# Nanobody binding to a Microbacteriaceae pyridoxamine 5'-phosphate oxidase

The site on this target, pyridoxamine 5'-phosphate oxidase from Microbacteriaceae, poses a problem of mixed chemistry. Tryptophans and small nonpolar side chains lie among aspartates, arginines and a lysine, so a binder has to cover greasy surface while accommodating charges of both signs. The structures here are models, and every statement about binding is a prediction drawn from them rather than a measurement.

Target sequence: MRHGWITTLRRDGSPRTSRVWFVESGGGIWLATAEANRKVADIRRDARSTFAIEGCHGAQAMTASIEPIDSELGVLASFKRDYDGWDAADSAVDGPRVLIRLTPASHVSL

Starting nanobody (VHH): EVQLQASGGGFVQPGGSLRLSCAASGSLSSLFMVGWFRQAPGKEREFVSAINTRYGDISYYADSVKGRFTISRDNSKNTVYLQMNSLRAEDTATYYCAPITRSLDADDVAYWGQGTQVTVSS

Here is the predicted structure of the unmutated complex.
């Protein structure tokens, strides 16, 4: 199983960094988490984030969006395939779940 | 809601062994994965080991315990075990078991039960 690091922004603009499971699908990076997780609240407030694949160099600037847990059945299938049969939609332990979609932020010519 | 209770800690000399138990109040197969975590005095809780409790016996280990610790489960007894061999002073910690739902990181554990103390000392 693979991990990445997502950084989201707290209300005061300080970073929150979380180690997460992820899949790559449709040109984006996808996470699954509980809707009540603090990173979901951060993203709903401010879509700016970064993502770094563990074992790879450098974080990349990303735009994050919250998607319904069942909006991408191919993503759920990828989680099941790559994470030992994990049902990323399973709400039994930590309540309703959502997808987080990460797409590269706009290029910046500096 | 399935609750998890860790037990089996104690005092042991370096090089010794202990077996921890994580007893579930309900069916282990209703969970995806159960993990062991530990917290040494003055340190953050850290991942130790995890096992799939629903679909198979695939297990994961922190690098610091690979080859010394073995995780296992018995779903008929709703219990996960951690066999700890070749214990070292740095293994001294309170050990916790918890459901894993989205990462192996201790910061993503939804709640913590009671821990069991392991003390490795000569």
């Amino acid at each position: 199983m693979r991990h990445g690091w997502i950084t989201t922004l707290r209300r005061d603009g300080s970073p929150r960094t979380s180690r997460v499971w992820f899949v790559e699908s449709g040109g984006g990076i996808w996470l699954a988490t509980a809707e009540a997780n603090r990173k979901v609240a951060d993203i709903r407030r401010d879509a700016r984030s970064t993502f770094a694949i563990e074992g790879c160099h450098g974080a990349q600037a990303m735009t994050a969006s919250i998607e319904p847990i069942d909006s991408e059945l191919g993503v759920l299938a990828s989680f099941k395939r790559d994470y030992d049969g994990w049902d990323a939609a399973d709400s039994a332990v930590d309540g309703p779940r959502v997808l987080i979609r990460l797409t590269p932020a706009s290029h910046v010519s500096l | 809601e399935v609750q998890l209770q860790a037990s089996g800690g104690g005092f042991v000399q370096p090089g010794g062994s202990l077996r921890l138990s994580c007893a579930a109040s309900g069916s282990l197969s209703s969970l995806f994965m159960v993990g062991w975590f530990r917290q040494a005095p003055g340190k953050e809780r850290e991942f130790v080991s995890a096992i799939n409790t629903r679909y198979g016996d695939i297990s994961y280990y922190a690098d610091s315990v690979k080859g010394r610790f073995t995780i296992s489960r018995d779903n008929s007894k709703n219990t996960v075990y951690l066999q700890m061999n070749s214990l070292r002073a740095e293994d001294t910690a309170t050990y916790y078991c918890a459901p894993i739902t989205r990462s192996l990181d201790a910061d993503d554990v939804a709640y913590w039960g009671q821990g069991t103390q392991v003390t490795v000392s000569s």

Numbering is sequential along each chain and follows no antibody scheme. Target residues are always marked as such, and all others belong to the binder.

In the starting design, F32 in CDR1 rests against target W21, D84 and W86, while CDR2 meets the target loop that holds D84, G85 and D90. CDR3 reaches across target H3, R19, W21, T33, K39, V93 and D94. Each variant makes one change to the working design, meaning the best design so far, and is compared with it.

1. Swapping in N52R is predicted to leave the nanobody a weaker binder. N52, in CDR2, hydrogen-bonds to the backbone of target D84. The arginine variant cannot be placed reliably on the target, so its contacts are unknown. A long, charged side chain plausibly cannot reproduce a bond made at the short reach of asparagine, even with an acidic residue nearby. N52 stays.

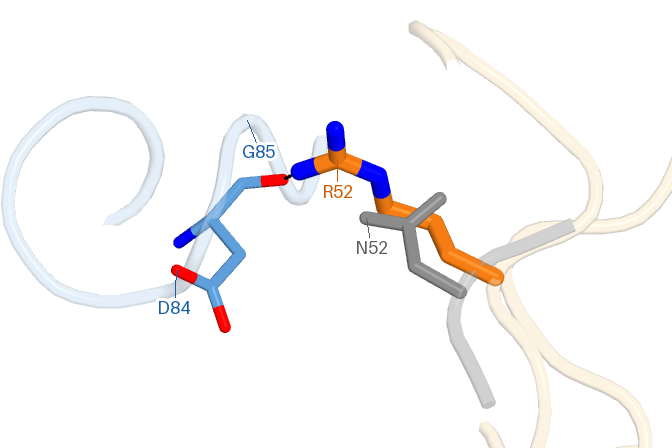
N52R beside target D84 and G85, with the old side chain in gray, the new one in orange and target residues in blue. Dashes in these pictures mark polar contacts in a single prediction; the text goes by what most predictions agree on, which may be fewer bonds.

2. With the change S103M, the nanobody is expected to bind less strongly. S103, in CDR3, only grazes target R19, V20 and W21, and the methionine variant yields no trustworthy bound arrangement. Light contact need not mean spare room: serine may suit this spot because it is small. The change is dropped.

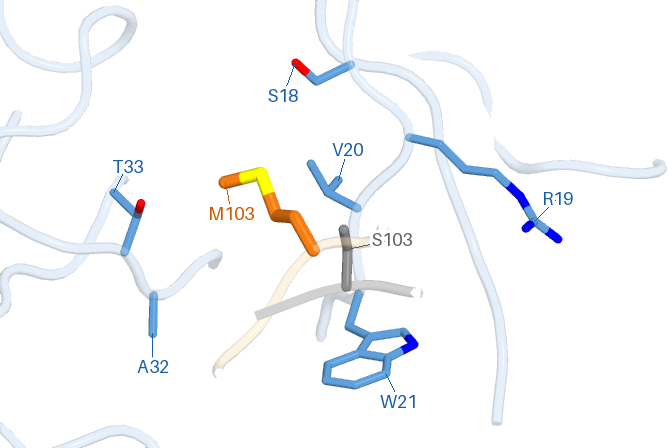
S103M with target S18, R19, V20, W21, A32 and T33.

3. For R54K, the computed binding verdict is neutral. R54, in CDR2, forms a salt bridge with target D90, and lysine forms the same bridge. Either positive side chain appears to serve, with no evident need for arginine's broad guanidinium group. The working design keeps R54.

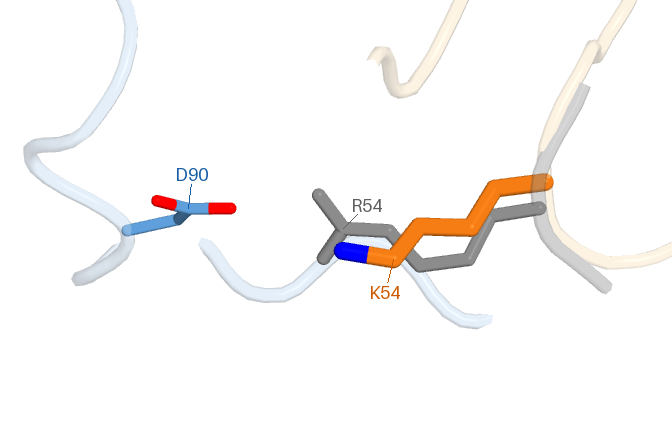
R54K next to target D90.

4. If S103Y is introduced, the prediction is impaired binding. A large aromatic ring replaces the serine that skims target R19, V20 and W21, and the modelled complex becomes too uncertain to read. Flexible methionine and rigid tyrosine both do worse here, which suggests that the loop has little room beside this stretch of the target. S103 is retained.

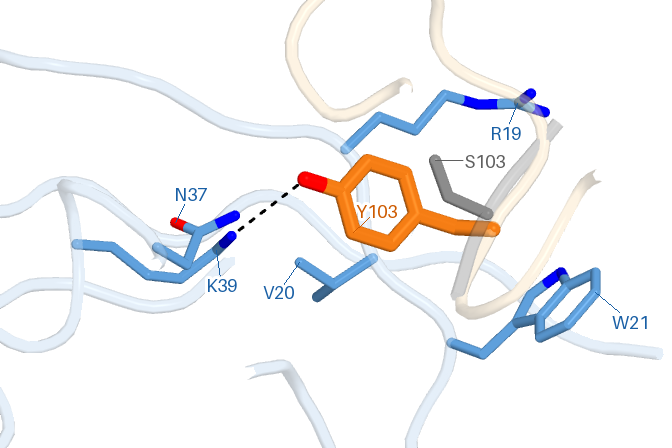
S103Y with target R19, V20, W21, N37 and K39.

5. Swapping in A110P makes the nanobody a stronger binder in the model. A110, late in CDR3, has no consistent contact with the target, whereas proline lies against target V93. Elsewhere, D108 gains a hydrogen bond to target N37, R102 is no longer close to the like charge of target R97, and P99 loses contact with target V93. Proline offers nonpolar surface and restricts the backbone, so it may help both by touching the valine and by shaping the loop. A110P enters the working design.

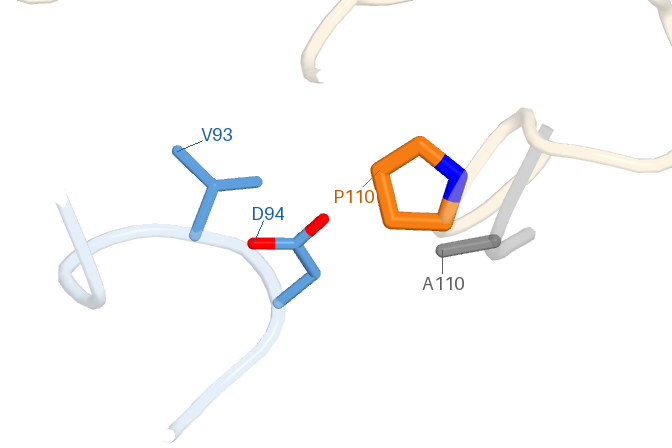
A110P near target V93 and D94.

6. Changed by R102F, the nanobody is predicted to bind more strongly. R102, in CDR3, hydrogen-bonds to target T33, lies against target T33, A34 and W86, and forms a salt bridge with target D94. Phenylalanine gives up the polar bonds and nestles among target T33, A34, N37, W86, D94 and R97. P99 regains target V93, while T101 loses a backbone hydrogen bond to target R97. A neutral ring probably fills this pocket without the cost of burying a positive charge near target K39 and R97. R102F is carried forward.

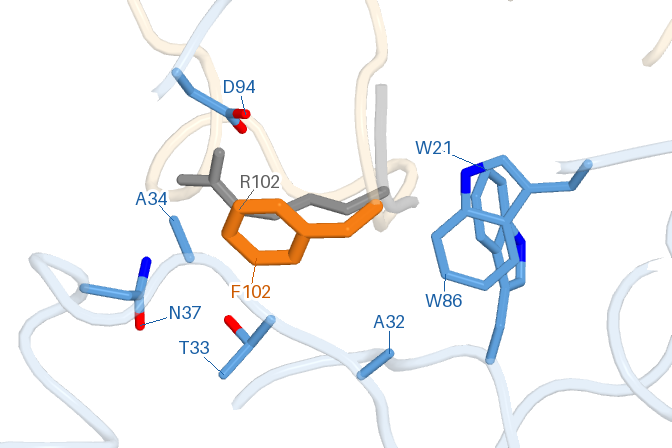
R102F among target W21, A32, T33, A34, N37, W86 and D94.

7. For L31K, the predicted verdict is strongly unfavorable. L31, in CDR1, makes only glancing contact with target V93, and no dependable placement emerges for the lysine variant. A charge may be unwelcome beside the valine, but so slight a contact does not explain so large a loss. L31 stays.

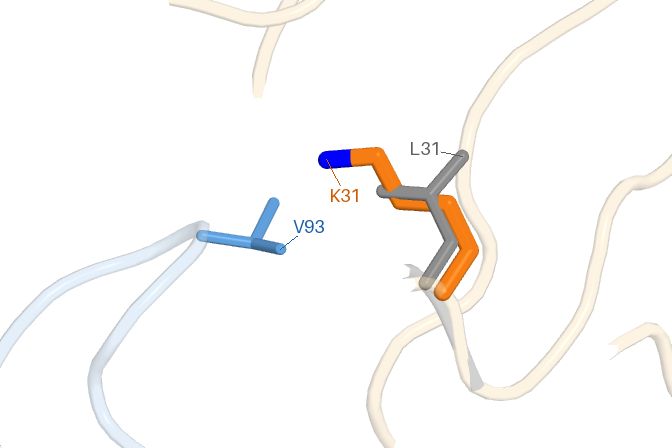
L31K beside target V93.

8. If F32L is introduced, modelled binding is impaired. F32, in CDR1, sits against target W21 and W86. Leucine still touches both and also reaches target Y83, but CDR2 loses the N52 hydrogen bond to the target D84 backbone, the R54 salt bridge to target D90 and the Y55 contact with target G85. New packing by M33, R54 and Y60 does not compensate. The flat ring may fit the tryptophans better while also holding CDR2 in position. F32 is kept.

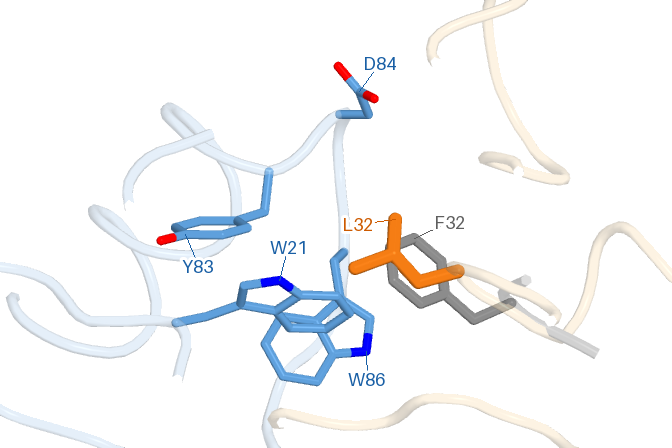
F32L with target W21, Y83, D84 and W86.

9. Swapping in Y111D is expected to leave a far weaker binder. Y111, at the end of CDR3, leans on target V93, and the aspartate variant has no reliable modelled complex. The change puts a negative charge near a target loop that already carries D90 and D94, and it removes a ring that may support the base of CDR3. Either effect could contribute. The working design retains Y111.

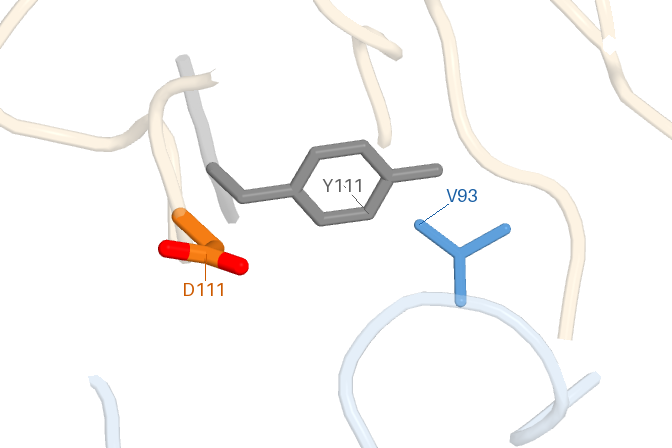
Y111D near target V93.

10. With L104D, the nanobody is predicted to bind much more strongly. L104, in CDR3, makes nonpolar contact with target W21, whereas aspartate hydrogen-bonds to target H3 and W21. Histidine and tryptophan both have ring NH groups that can donate to a carboxylate, which probably explains why a polar residue suits this aromatic patch. In CDR2, Y55 gains contact with target W86 and D87, and the D57 backbone bonds to target D84. P99 and Y111 both lose contact with target V93, so that contact alone is unlikely to explain the Y111D result. L104D joins the working design.

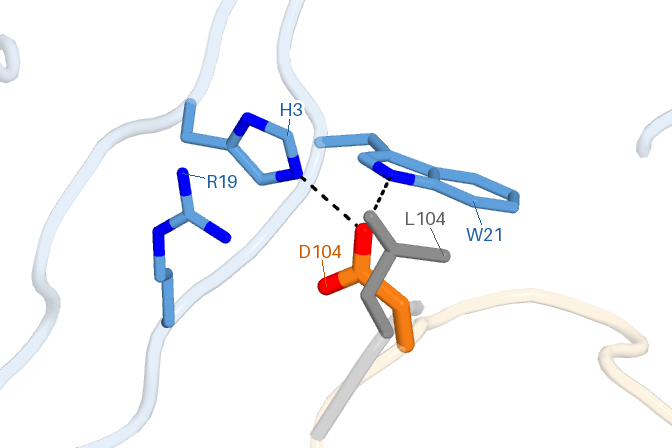
L104D with target H3, R19 and W21.

11. Looking at D107Q, the modelled verdict is neutral. D107, in CDR3, just brushes target R38, while glutamine forms a hydrogen bond to the backbone of target T17. A bond at the edge of an interface often does little more than replace one to water, which may be the case here. The change is not adopted.

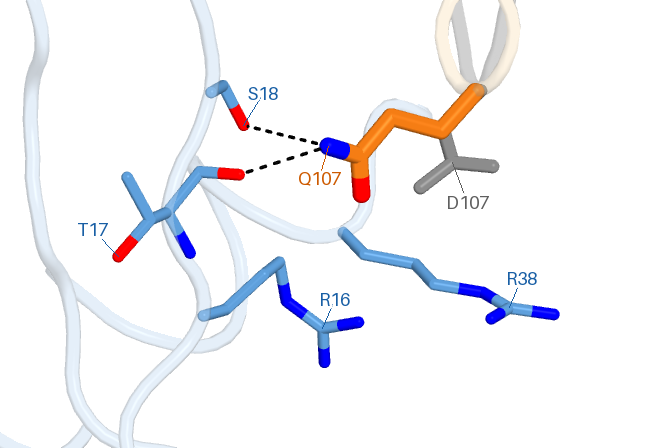
D107Q near target R16, T17, S18 and R38.

12. If Y55A is introduced, predicted binding is essentially unchanged. Y55, in CDR2, covers target G85, W86 and D87, and alanine keeps no lasting contact. The framework residue Y60 gains packing against target H3 and a hydrogen bond to target W21, and P99 returns to target V93. Meanwhile, T101 loses its backbone bond to target W86, and F102 loses contact with target A34 and D94. Either the tyrosine contributes little or the gains offset the losses. Y55 remains.

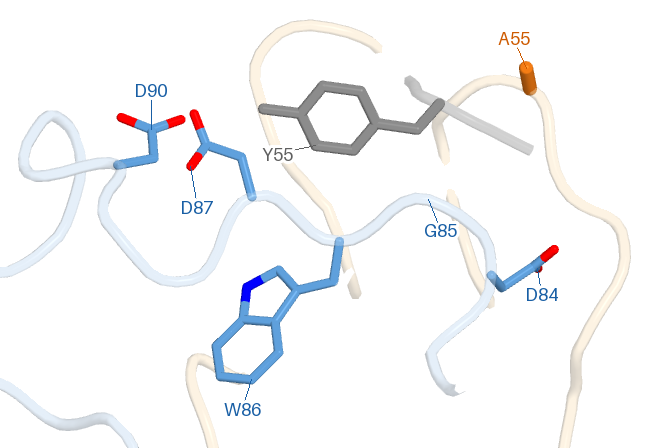
Y55A alongside target D84, G85, W86, D87 and D90.

13. Swapping in D108H gives a weaker binder by computation. D108, in CDR3, hydrogen-bonds to target N37 and forms a salt bridge with target K39. Histidine manages only a hydrogen bond to that lysine, and F102 loses contact with target D94. A mostly neutral ring seems a poor substitute for a carboxylate that can pair with the lysine and engage the asparagine at once. D108 is kept.

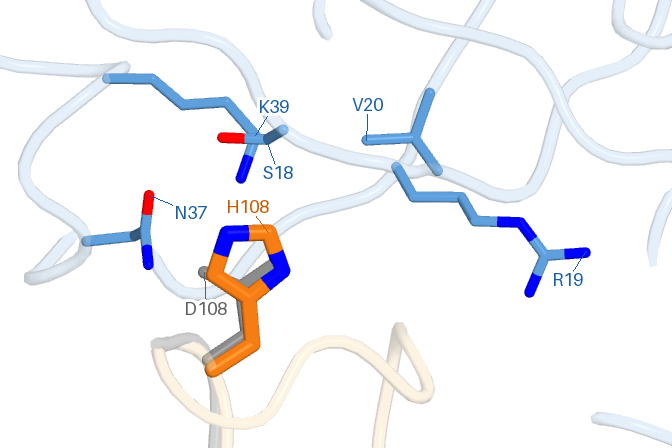
D108H with target S18, R19, V20, N37 and K39.

14. Changed by F102E, the nanobody is expected to bind far less strongly. In place of the ring's broad packing, glutamate forms salt bridges with target K39 and R97, hydrogen bonds to target T33 and N37, and a backbone-to-backbone bond with target W21. It also touches target W21, A32, T33 and W86, but its charge lies close to that of target D94. Repulsion and the cost of stripping water from a carboxylate probably outweigh the new bonds. Both charges tried in this pocket fare worse than phenylalanine, which stays.

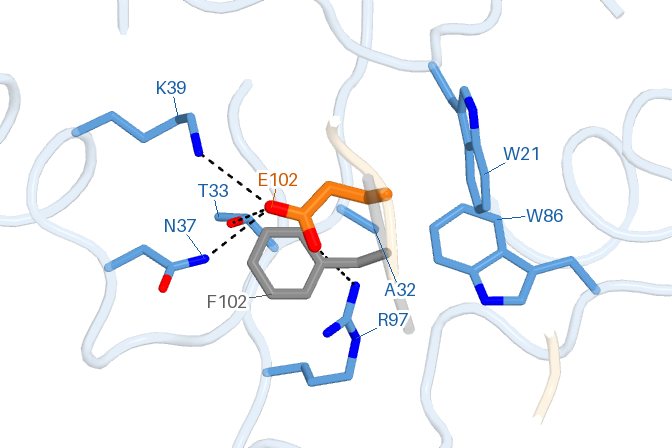
F102E among target W21, A32, T33, N37, K39, W86 and R97.

15. For L31F, the predicted binding verdict is neutral. Phenylalanine settles against target V93, which leucine only grazes. Y60 gains contact with target H3, while Y55 loses target W86 and D87. Together with L31K, this suggests that the position accepts nonpolar residues more readily than a positive charge but gains little from extra bulk. The working design keeps L31.

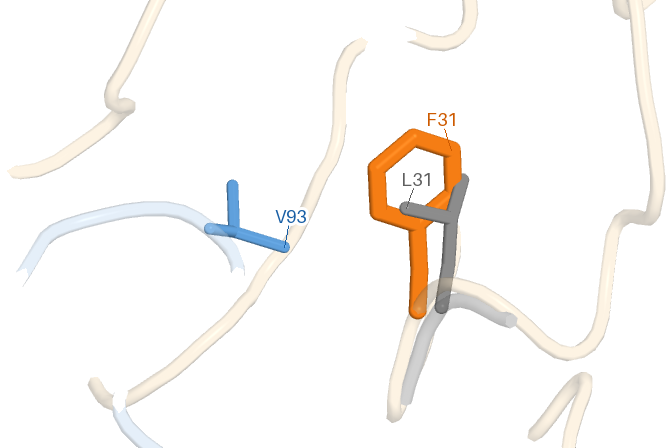
L31F beside target V93.

16. If F32I is introduced, the model predicts a large impairment. Phenylalanine spans target W21 and W86, whereas isoleucine leaves target W21 and lies against target W86, D90 and V93. The N52 bond to the target D84 backbone disappears, as do the T101 backbone bond to target W86 and the F102 contact with target A34. Added packing by P99, D105 and P110 does not make up for this. Both aliphatic replacements fall short, pointing to a preference for a ring, and isoleucine's branching next to the backbone may make it the poorer fit. F32 stays.

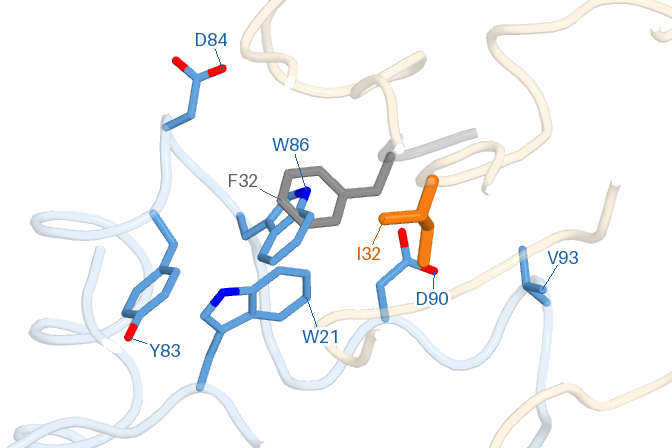
F32I with target W21, Y83, D84, W86, D90 and V93.

17. Swapping in T101V is predicted to leave a much weaker binder. T101, in CDR3, rests on target V93 and D94, bonds through its backbone to target W86, and hydrogen-bonds through its hydroxyl to target D94. Valine has nearly the same shape, keeps the packing and the backbone bond, and adds a backbone bond to target R97. It lacks the hydroxyl, however, and leaving the target carboxylate against a methyl group is the likeliest cause of the loss. Y55 also comes away from target W86 and D87, but that happens with L31F at no evident cost. T101 is retained.

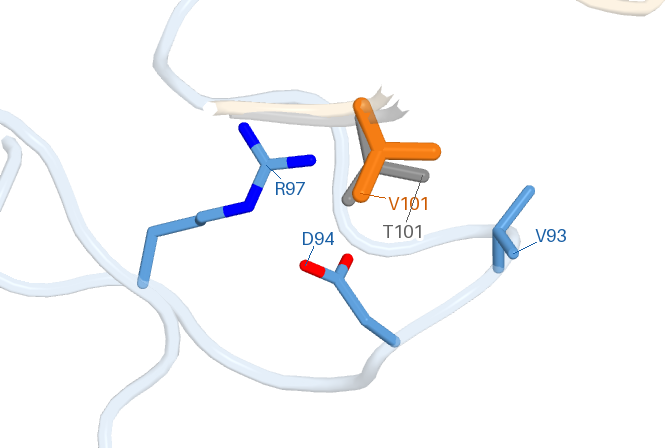
T101V next to target V93, D94 and R97.

18. With F102L, the nanobody is computed to bind far less strongly. Leucine preserves the contacts with target T33, A34, D94 and R97 but no longer reaches target N37 or W86. T101 gains a backbone bond to target R97, Y111 regains target V93, and Y55 loses target D87. Being nonpolar is apparently not enough here: the pocket seems to favor a broad ring that extends to the tryptophan. F102 remains.

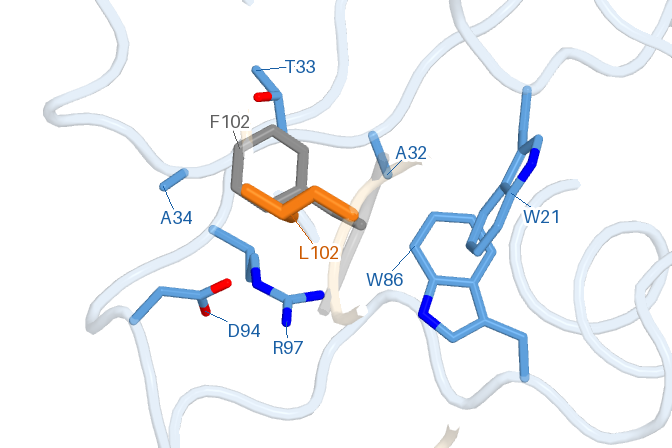
F102L among target W21, A32, T33, A34, W86, D94 and R97.

The best design overall carries A110P, R102F and L104D, all in CDR3. It is predicted to bind far better than the starting nanobody, and its interface is modelled with confidence.

Final sequence: EVQLQASGGGFVQPGGSLRLSCAASGSLSSLFMVGWFRQAPGKEREFVSAINTRYGDISYYADSVKGRFTISRDNSKNTVYLQMNSLRAEDTATYYCAPITFSDDADDVPYWGQGTQVTVSS

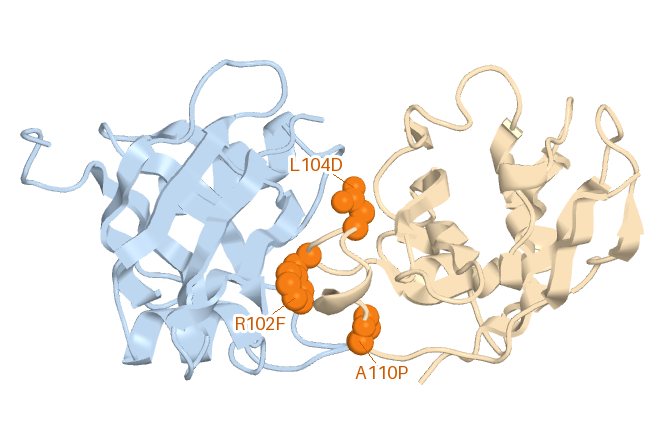
The whole final complex, with the target in pale blue, the binder in pale orange and the side chains changed by R102F, L104D and A110P as orange spheres.

Against this target, the predictions favor an interface carried by CDR3 together with F32 of CDR1. They favor aromatic rings at position 32, against target W21 and W86, and at position 102, in the pocket lined by target T33, A34, N37 and W86. Around those rings they favor well-matched polar groups: a hydroxyl at 101 for target D94, a carboxylate at 104 for target H3 and W21, and another at 108 for target N37 and K39. Proline suits position 110 beside target V93, and asparagine suits position 52 beside target D84. There is more latitude for lysine at 54, alanine at 55, glutamine at 107 or phenylalanine at 31.

The predictions argue against aliphatic replacements for either ring, a charge at 102, bulk at 103, arginine at 52, lysine at 31 and aspartate at 111. They also disfavor giving up the hydroxyl at 101 or the negative charge at 108, even when the replacement still touches the target.